Mutating a minibinder against a DUF721 domain-containing protein

The starting design is a three-helix minibinder of 86 residues, lying against a DUF721 domain-containing protein from Pseudomonadota. All structures and binding outcomes here are computed predictions, not measurements.

Target sequence: MKKISDFIPDKVIKKKERIDTLNSLLKSNIENEVINKINVINFSESIITIECNDSSVASIIKFEREKYLQIFKDFGMYSIQDLNVKLKLPRQPE

Starting design: MSELEKEEFAKREIKLLKREMDRLLREVKKDGKVSKEEYERAKRIVKNFEKLYIFLLENLGSADLLNEAWDLFKEFADAFDEAMDQ

In silico complex, binder last:
């Protein structure tokens, strides 16, 4: 019998690994006060999506968009064209 | 589907998946071996995890839910594969 983990499509595993790499690059290249407020959650259609839990930090990332794109390009990720910053909203009561 | 509705759907699906994983692992540990039927149940769990993970990536921007789902799967897969080796 094959290992159960072998039934996950390689596409899903590669996507997970790519996201982990992007998060590691940010951790290595930006200040702790910023990195503690953000996480890369997706890379699709040449766009990196970053979740952010602080509105001031979200504004900084948007203002410094080219700086963050350059971090990924310096690592060799030349297909990245843009950042999408999503502010994590508080849960609304029902 | 709103962002809140997607989040609640994903949380419910993660909870159901964890319940199925825990039940199967308890059954396998009690039996001391993995039956063909238990192996097929594990493959269905993996397929359901794959669908959930893709849903999270495509429909919901939540690092916490992505990490939770992945960690559940990794823990399950490691435990089940270990049981198969015995």
């Amino acid at each position: 019998m094959k290992k159960i983990s072998d039934f996950i499509p390689d596409k899903v595993i590669k996507k997970k690994e790519r996201i982990d790499t992007l998060n590691s690059l940010l951790k290595s290249n930006i200040e702790n006060e910023v990195i503690n407020k953000i996480n890369v959650i997706n890379f699709s259609e040449s766009i990196i999506t970053i979740e952010c839990n602080d509105s001031s930090v979200a504004s900084i990332i948007k203002f410094e968009r080219e700086k963050y794109l350059q971090i990924f390009k310096d690592f060799g990720m030349y297909s990245i064209q843009d950042l999408n910053v999503k502010l994590k909203l508080p849960r609304q009561p029902e | 589907m709103s962002e809140l509705e997607k989040e609640e759907f994903a949380k419910r699906e993660i909870k159901l998946l964890k319940r199925e994983m825990d039940r199967l692992l308890r059954e396998v540990k009690k039996d001391g071996k993995v039956s063909k039927e238990e192996y097929e149940r594990a493959k269905r769990i993996v397929k359901n995890f794959e669908k959930l993970y893709i849903f999270l990536l495509e429909n919901l921007g939540s690092a916490d839910l992505l990490n939770e789902a992945w960690d559940l799967f990794k823990e399950f897969a490691d435990a089940f594969d270990e049981a198969m080796d015995q």

The binder's second and third helices do most of the work. They cover the target's Ile4, Phe7, Ile8 and Val12, a hydrophobic stretch near its N-terminus, and reach a target strand carrying Ile41 and Asn42. Each mutant is built from and compared with the working design, the best so far. Residues belong to the binder unless identified as the target's.

Glu50, in the second helix, rests against target Pro9. With Glu50 to Val, would you expect a stronger or weaker binder? Stronger, by prediction, and this mutant becomes the working design. Val50 keeps that contact and adds target Ile8, although Ala77 and Asp81 lose contacts with target Ser5. A small hydrophobic side chain probably suits this nonpolar patch better than a charged one.

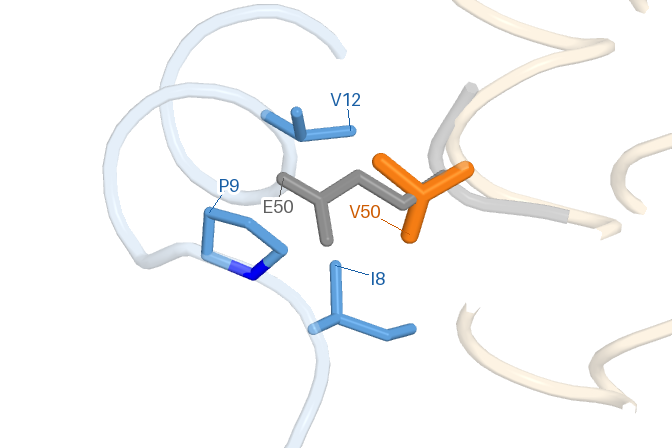
Glu50 to Val, with the old side chain gray, the new one orange, and target Ile8, Pro9 and Val12 blue. Here and below, any dashes link polar atoms that lie close in one sampled model; the text counts only contacts that most of the models share.

Leu57, in the second helix, makes a backbone hydrogen bond to target Asn42. Does Leu57 to Asn do anything to binding at all? Yes, it weakens predicted binding. The hydrogen bond disappears, and Asn57 only grazes target Lys15, Ile19, Ile41 and Asn42. A polar amide may fit this partly hydrophobic spot too poorly to hold the backbone in place.

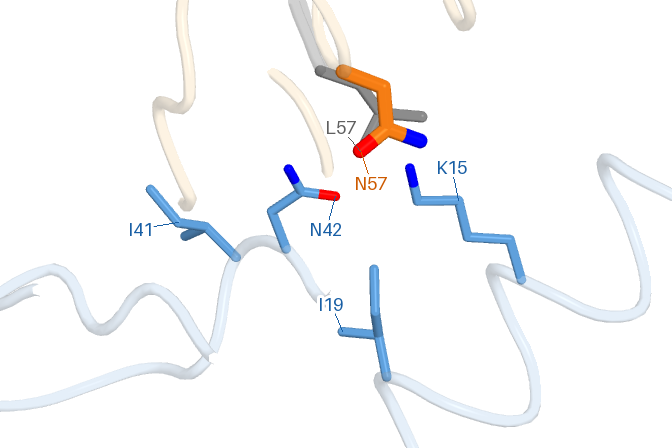
Leu57 to Asn, with target Lys15, Ile19, Ile41 and Asn42.

Phe80, in the third helix, leans on target Ile4. Does Phe80 to Ile tighten or loosen the modelled complex? Neither; it holds about as well, and the mutation is not kept. Ile80 touches the same residue, which suggests that this hydrophobic contact does not need an aromatic ring.

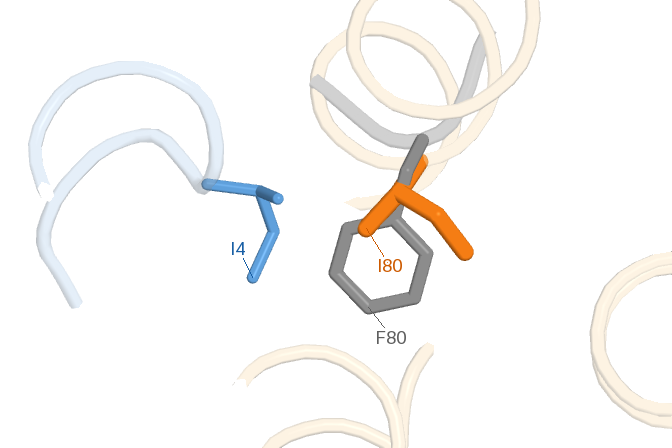
Phe80 to Ile, beside target Ile4.

Gly61, in the loop between the second and third helices, just brushes target Ile41, Glu51 and Lys86. Is the Gly61 to Ser mutant going to bind worse? No, it is predicted to bind about equally, and glycine stays. Ser61 settles against target Lys86, while Val46 loses target Ile8. The loop apparently has room for a small side chain here.

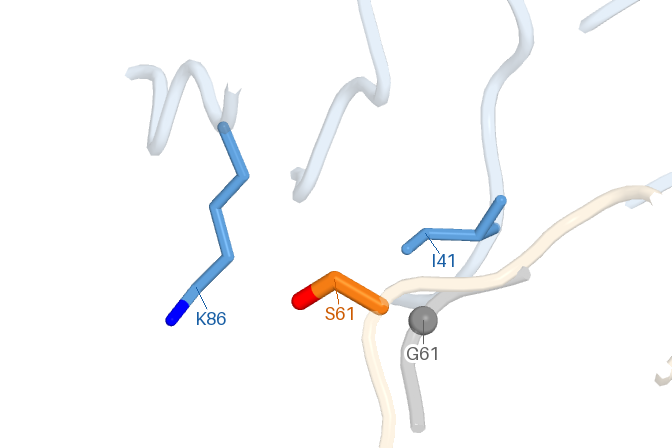
Gly61 to Ser, with target Ile41 and Lys86.

Leu66, in the third helix, sits against target Ile41. Does Leu66 to Trp damage binding? It does; predicted binding suffers badly. Trp66 lies against target Lys16 and Ile19 instead, and Leu57 loses its hydrogen bond to target Asn42. The large ring probably cannot fit where leucine does, and so disturbs the contacts along the target strand.

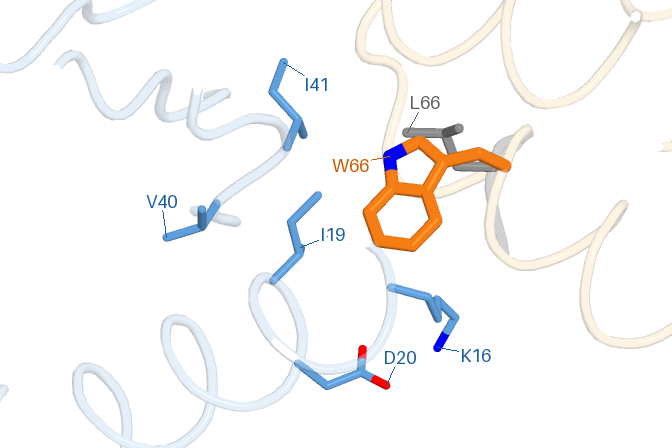
Leu66 to Trp, with target Lys16, Ile19, Asp20, Val40 and Ile41.

Ser62, in the loop, makes only glancing contact with target Ile41 and Glu51. Would you say Ser62 to Gly hurts or helps? It helps predicted binding, and joins Val50 in the working design. Gly62 touches the same residues just as lightly, so the contacts do not explain the gain. Glycine's backbone freedom might let the loop turn more comfortably.

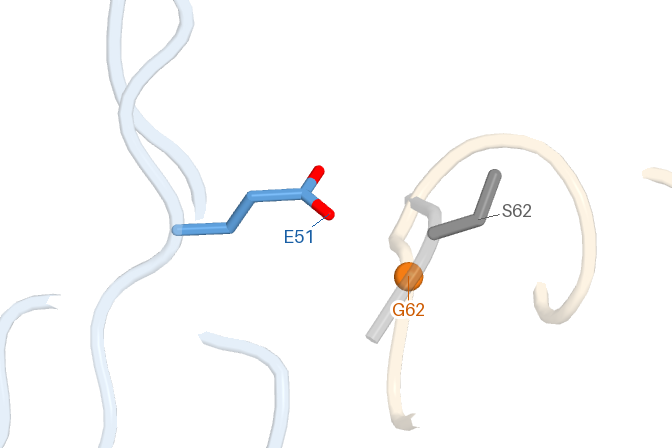
Ser62 to Gly, near target Glu51.

The binder's Lys15, in the first helix, has no lasting contact with the target. Would Lys15 to Arg give a stronger or weaker binder? Neither; predicted binding is comparable, and lysine is retained. Arg15 also has no lasting contact, and exchanging positive residues away from the interface presumably changes little.

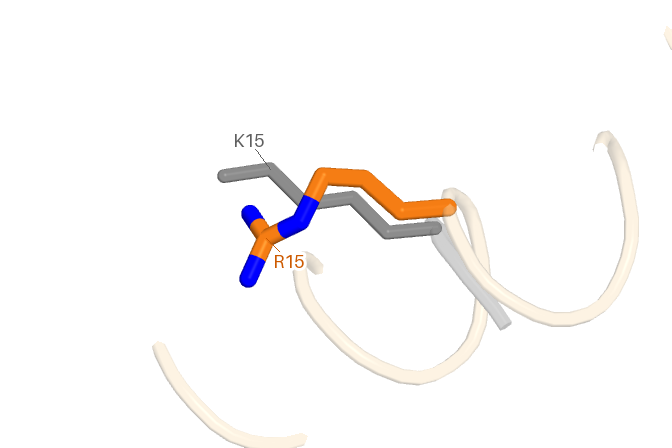
Binder Lys15 to Arg, with no target residue close enough to show.

In the working design, Glu7 of the first helix forms a salt bridge with target Lys88, Ala42 of the second touches target Ile4, and Phe73 of the third touches target Ile8. Do Glu7 to Lys, Ala42 to Val and Phe73 to Trp together do anything to binding? Yes, they are predicted to weaken it greatly. Val42 adds target Phe7 and Trp73 adds target Ile4, but the salt bridge goes, and Tyr39, Lys43 and Val46 lose contacts. The larger side chains may crowd their neighbours, though no single mutation can be blamed.

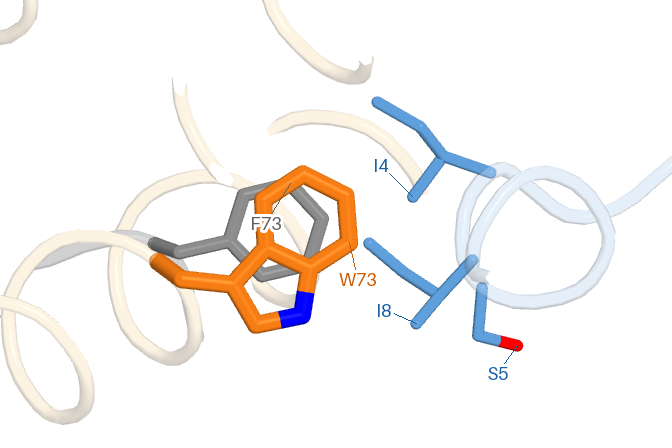
Phe73 to Trp, with target Ile4, Ser5 and Ile8.

Leu66 still lies against target Ile41. Does Leu66 to His tighten or loosen the modelled complex? It loosens it severely. His66 only skims target Ile19, Val40 and Ile41. Taken with the tryptophan result, this suggests a site that needs both leucine's shape and its hydrophobic character.

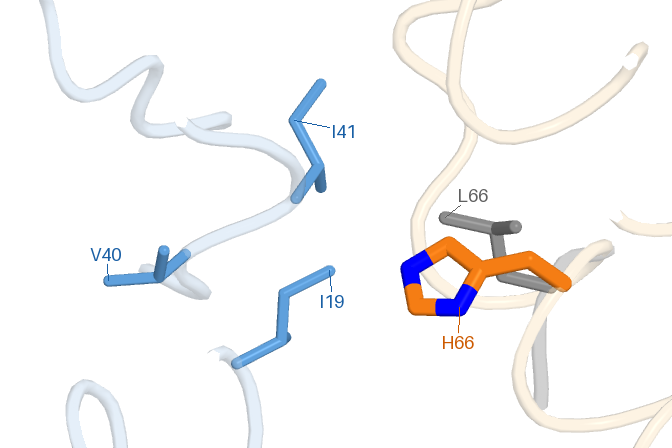
Leu66 to His, with target Ile19, Val40 and Ile41.

Glu7 pairs with target Lys88, Leu57 hydrogen bonds to target Asn42, and Gly62 grazes target Ile41 and Glu51. Is a mutant with Glu7 to Asp, Leu57 to Trp and Gly62 to Tyr going to bind worse? Yes, worse in the prediction. Trp57 spreads over target Val12, Lys15, Lys16 and Ile19 but lacks the hydrogen bond. Asp7 lets go of target Lys88, which now meets Tyr62 and pairs with Asp64. The lost hydrogen bond or a stiffer loop could be responsible, but the effects cannot be separated.

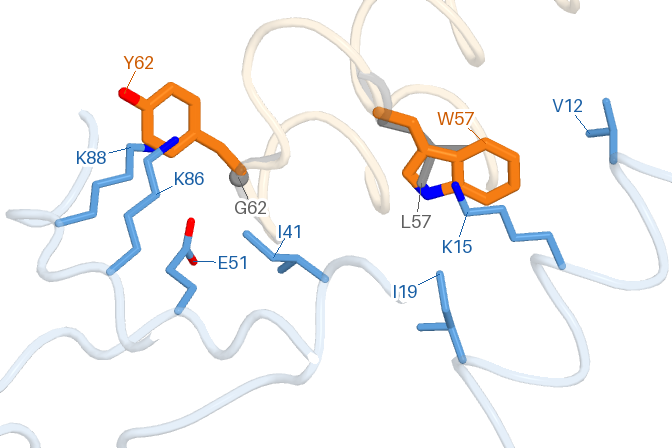
Leu57 to Trp and Gly62 to Tyr, with target residues including Val12, Lys15, Ile19 and Lys88.

Glu3, in the first helix, brushes target Lys86, as Gly62 does target Ile41 and Glu51. Asp81, in the third helix, touches target Lys3 and Ile4 and hydrogen bonds to the latter's backbone. Do Glu3 to Ile, Gly62 to Tyr and Asp81 to Glu together damage binding? They do; computed binding suffers. Glu81 adds hydrogen bonds to target Ser5, Ile3 makes no lasting contact, and Tyr62 meets target Lys88, whose salt bridge with Glu7 breaks. Tyr62 is a suspect because the previous mutant shares it, but neither mutant isolates it.

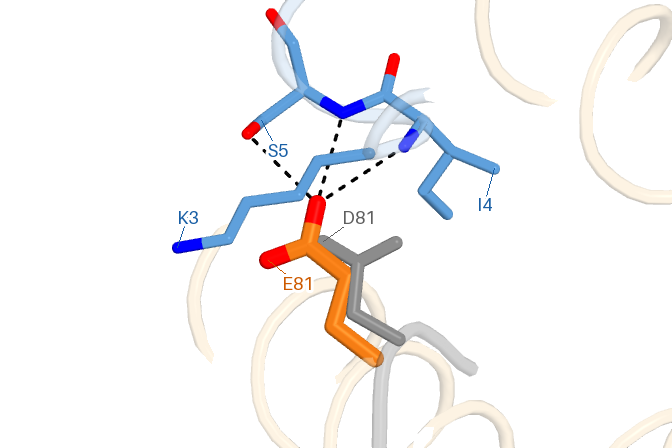
Asp81 to Glu, with target Lys3, Ile4 and Ser5.

Lys43, in the second helix, lies across target Ile4 and Phe7, Leu57 bonds to target Asn42, and Ala77, in the third helix, skims target Ile4 and Ser5. Does combining Lys43 to Arg, Leu57 to Tyr and Ala77 to Leu hurt or help? It hurts predicted binding a great deal. Arg43 keeps lysine's contacts, Leu77 reaches target Ser5, and Tyr57 rests on target Lys15 without the hydrogen bond. Glu7 loses its salt bridge, Val46 loses target Ile4, and Leu66 loses target Ile41. Added bulk may shift the helices, though the cause cannot be assigned to one mutation.

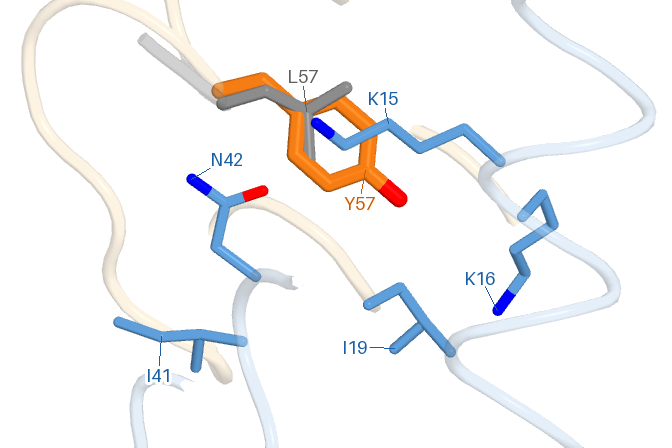
Leu57 to Tyr, with target Lys15, Lys16, Ile19, Ile41 and Asn42.

Gly61, now followed by Gly62, lightly touches target Ile41 and Glu51. Would Gly61 to Ser make a stronger or weaker binder in this setting? Neither; predicted binding is comparable, and the working design is unchanged. Ser61 makes a backbone hydrogen bond to target Lys88, while Asp81 loses its packing against target Ile4. Serine again seems tolerated without offering a net gain.

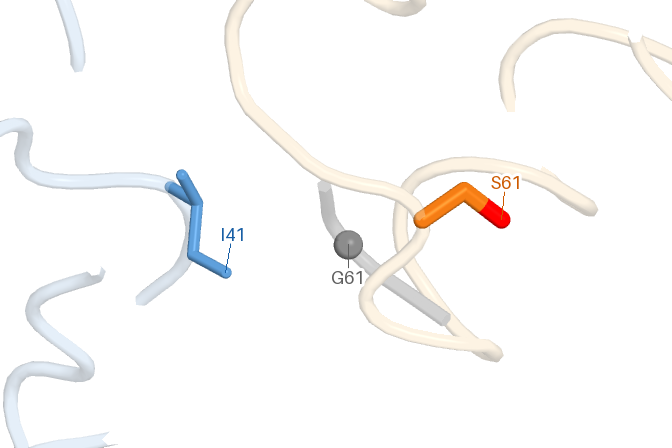
Gly61 to Ser, near target Ile41.

Tyr39, in the second helix, contacts target Met1 and Phe7 and hydrogen bonds to the backbone of target Lys2. Does Tyr39 to Glu affect binding at all? Yes, it weakens modelled binding. Glu39 retains only target Met1. Glutamate probably cannot replace a side chain that offers both a flat packing surface and a hydroxyl group.

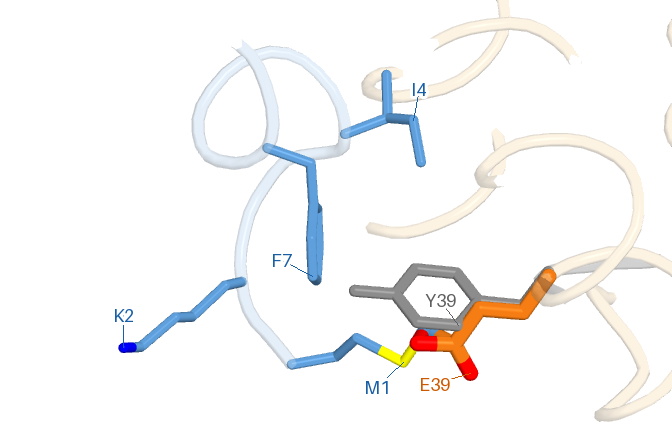
Tyr39 to Glu, with target Met1, Lys2, Ile4 and Phe7.

Trp70, in the third helix, presses against target Lys16. Does Trp70 to Asp tighten or loosen the computed complex? It loosens it drastically. Asp70 has no stable contact, Leu66 loses target Ile41, and Asp81 no longer nestles against target Ile4. An acid might seem a natural partner for lysine, but the broad ring likely supplies packing that short aspartate cannot.

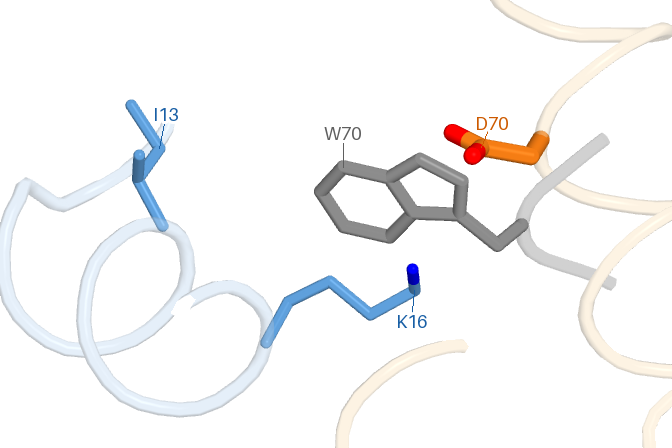
Trp70 to Asp, with target Ile13 and Lys16.

Glu8, in the first helix, has no lasting target contact in the working design, while Ala42 touches target Ile4 and Phe73 touches target Ile8. Is a mutant with Glu8 to Arg, Ala42 to Gly and Phe73 to Met going to bind worse? No, it is predicted to bind better, and all three mutations are kept. Arg8 stays free of the target, Gly42 only grazes target Ile4, and Met73 holds target Ile8. Tyr39 trades packing against target Phe7 for target Lys2, and Glu7 moves to target Leu89 as Asp64 takes over the salt bridge with target Lys88. Smaller or more flexible side chains may let the target settle better, though no one mutation can take the credit.

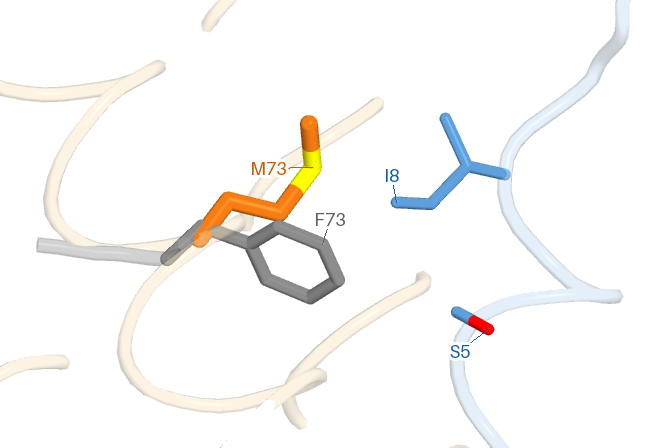
Phe73 to Met, with target Ser5 and Ile8.

The best design overall carries Glu8 to Arg, Ala42 to Gly, Glu50 to Val, Ser62 to Gly and Phe73 to Met. It is predicted to bind far better than the starting design, and its interface is modelled with confidence.

Final design: MSELEKERFAKREIKLLKREMDRLLREVKKDGKVSKEEYERGKRIVKNFVKLYIFLLENLGGADLLNEAWDLMKEFADAFDEAMDQ

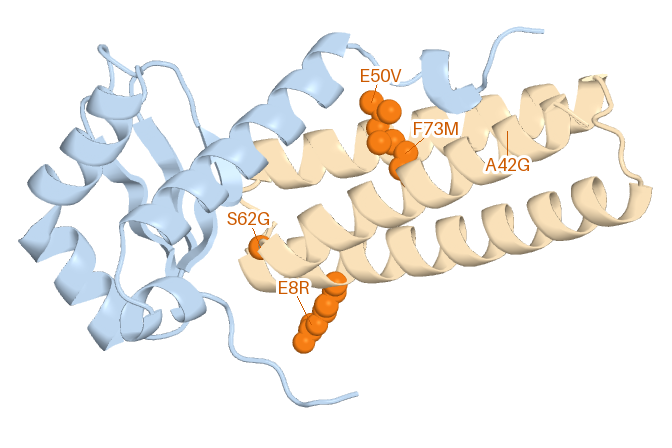
The final complex, with the target pale blue, the binder pale orange, and side chains that differ from the start as orange spheres.

The predictions favor a binder that covers the target's Ile4, Phe7, Ile8, Pro9 and Val12 with well-fitted hydrophobic side chains, here Val46, Val50, Tyr53, Ile54, Met73 and Phe80. Valine is preferred to glutamate at position 50, while position 80 accepts phenylalanine or isoleucine. Single mutations point most strongly to Leu66 against target Ile41 and to the large ring of Trp70 against target Val12, Ile13 and Lys16. Next come Tyr39 at the target's N-terminus and Leu57, whose backbone hydrogen bond to target Asn42 vanishes with every replacement tried. The acidic Asp64 and Asp81 add polar contacts, though their contributions are not tested alone.

The predictions also favor glycine at loop position 62, with glycine or serine at 61. Gly42 with Met73 fares much better than the bulkier Val42 with Trp73, although each pair comes with another mutation. They argue against trading the hydrophobic anchors for polar or charged residues and against rings at position 66 and possibly at 57 and 62, even where those rings make new contacts.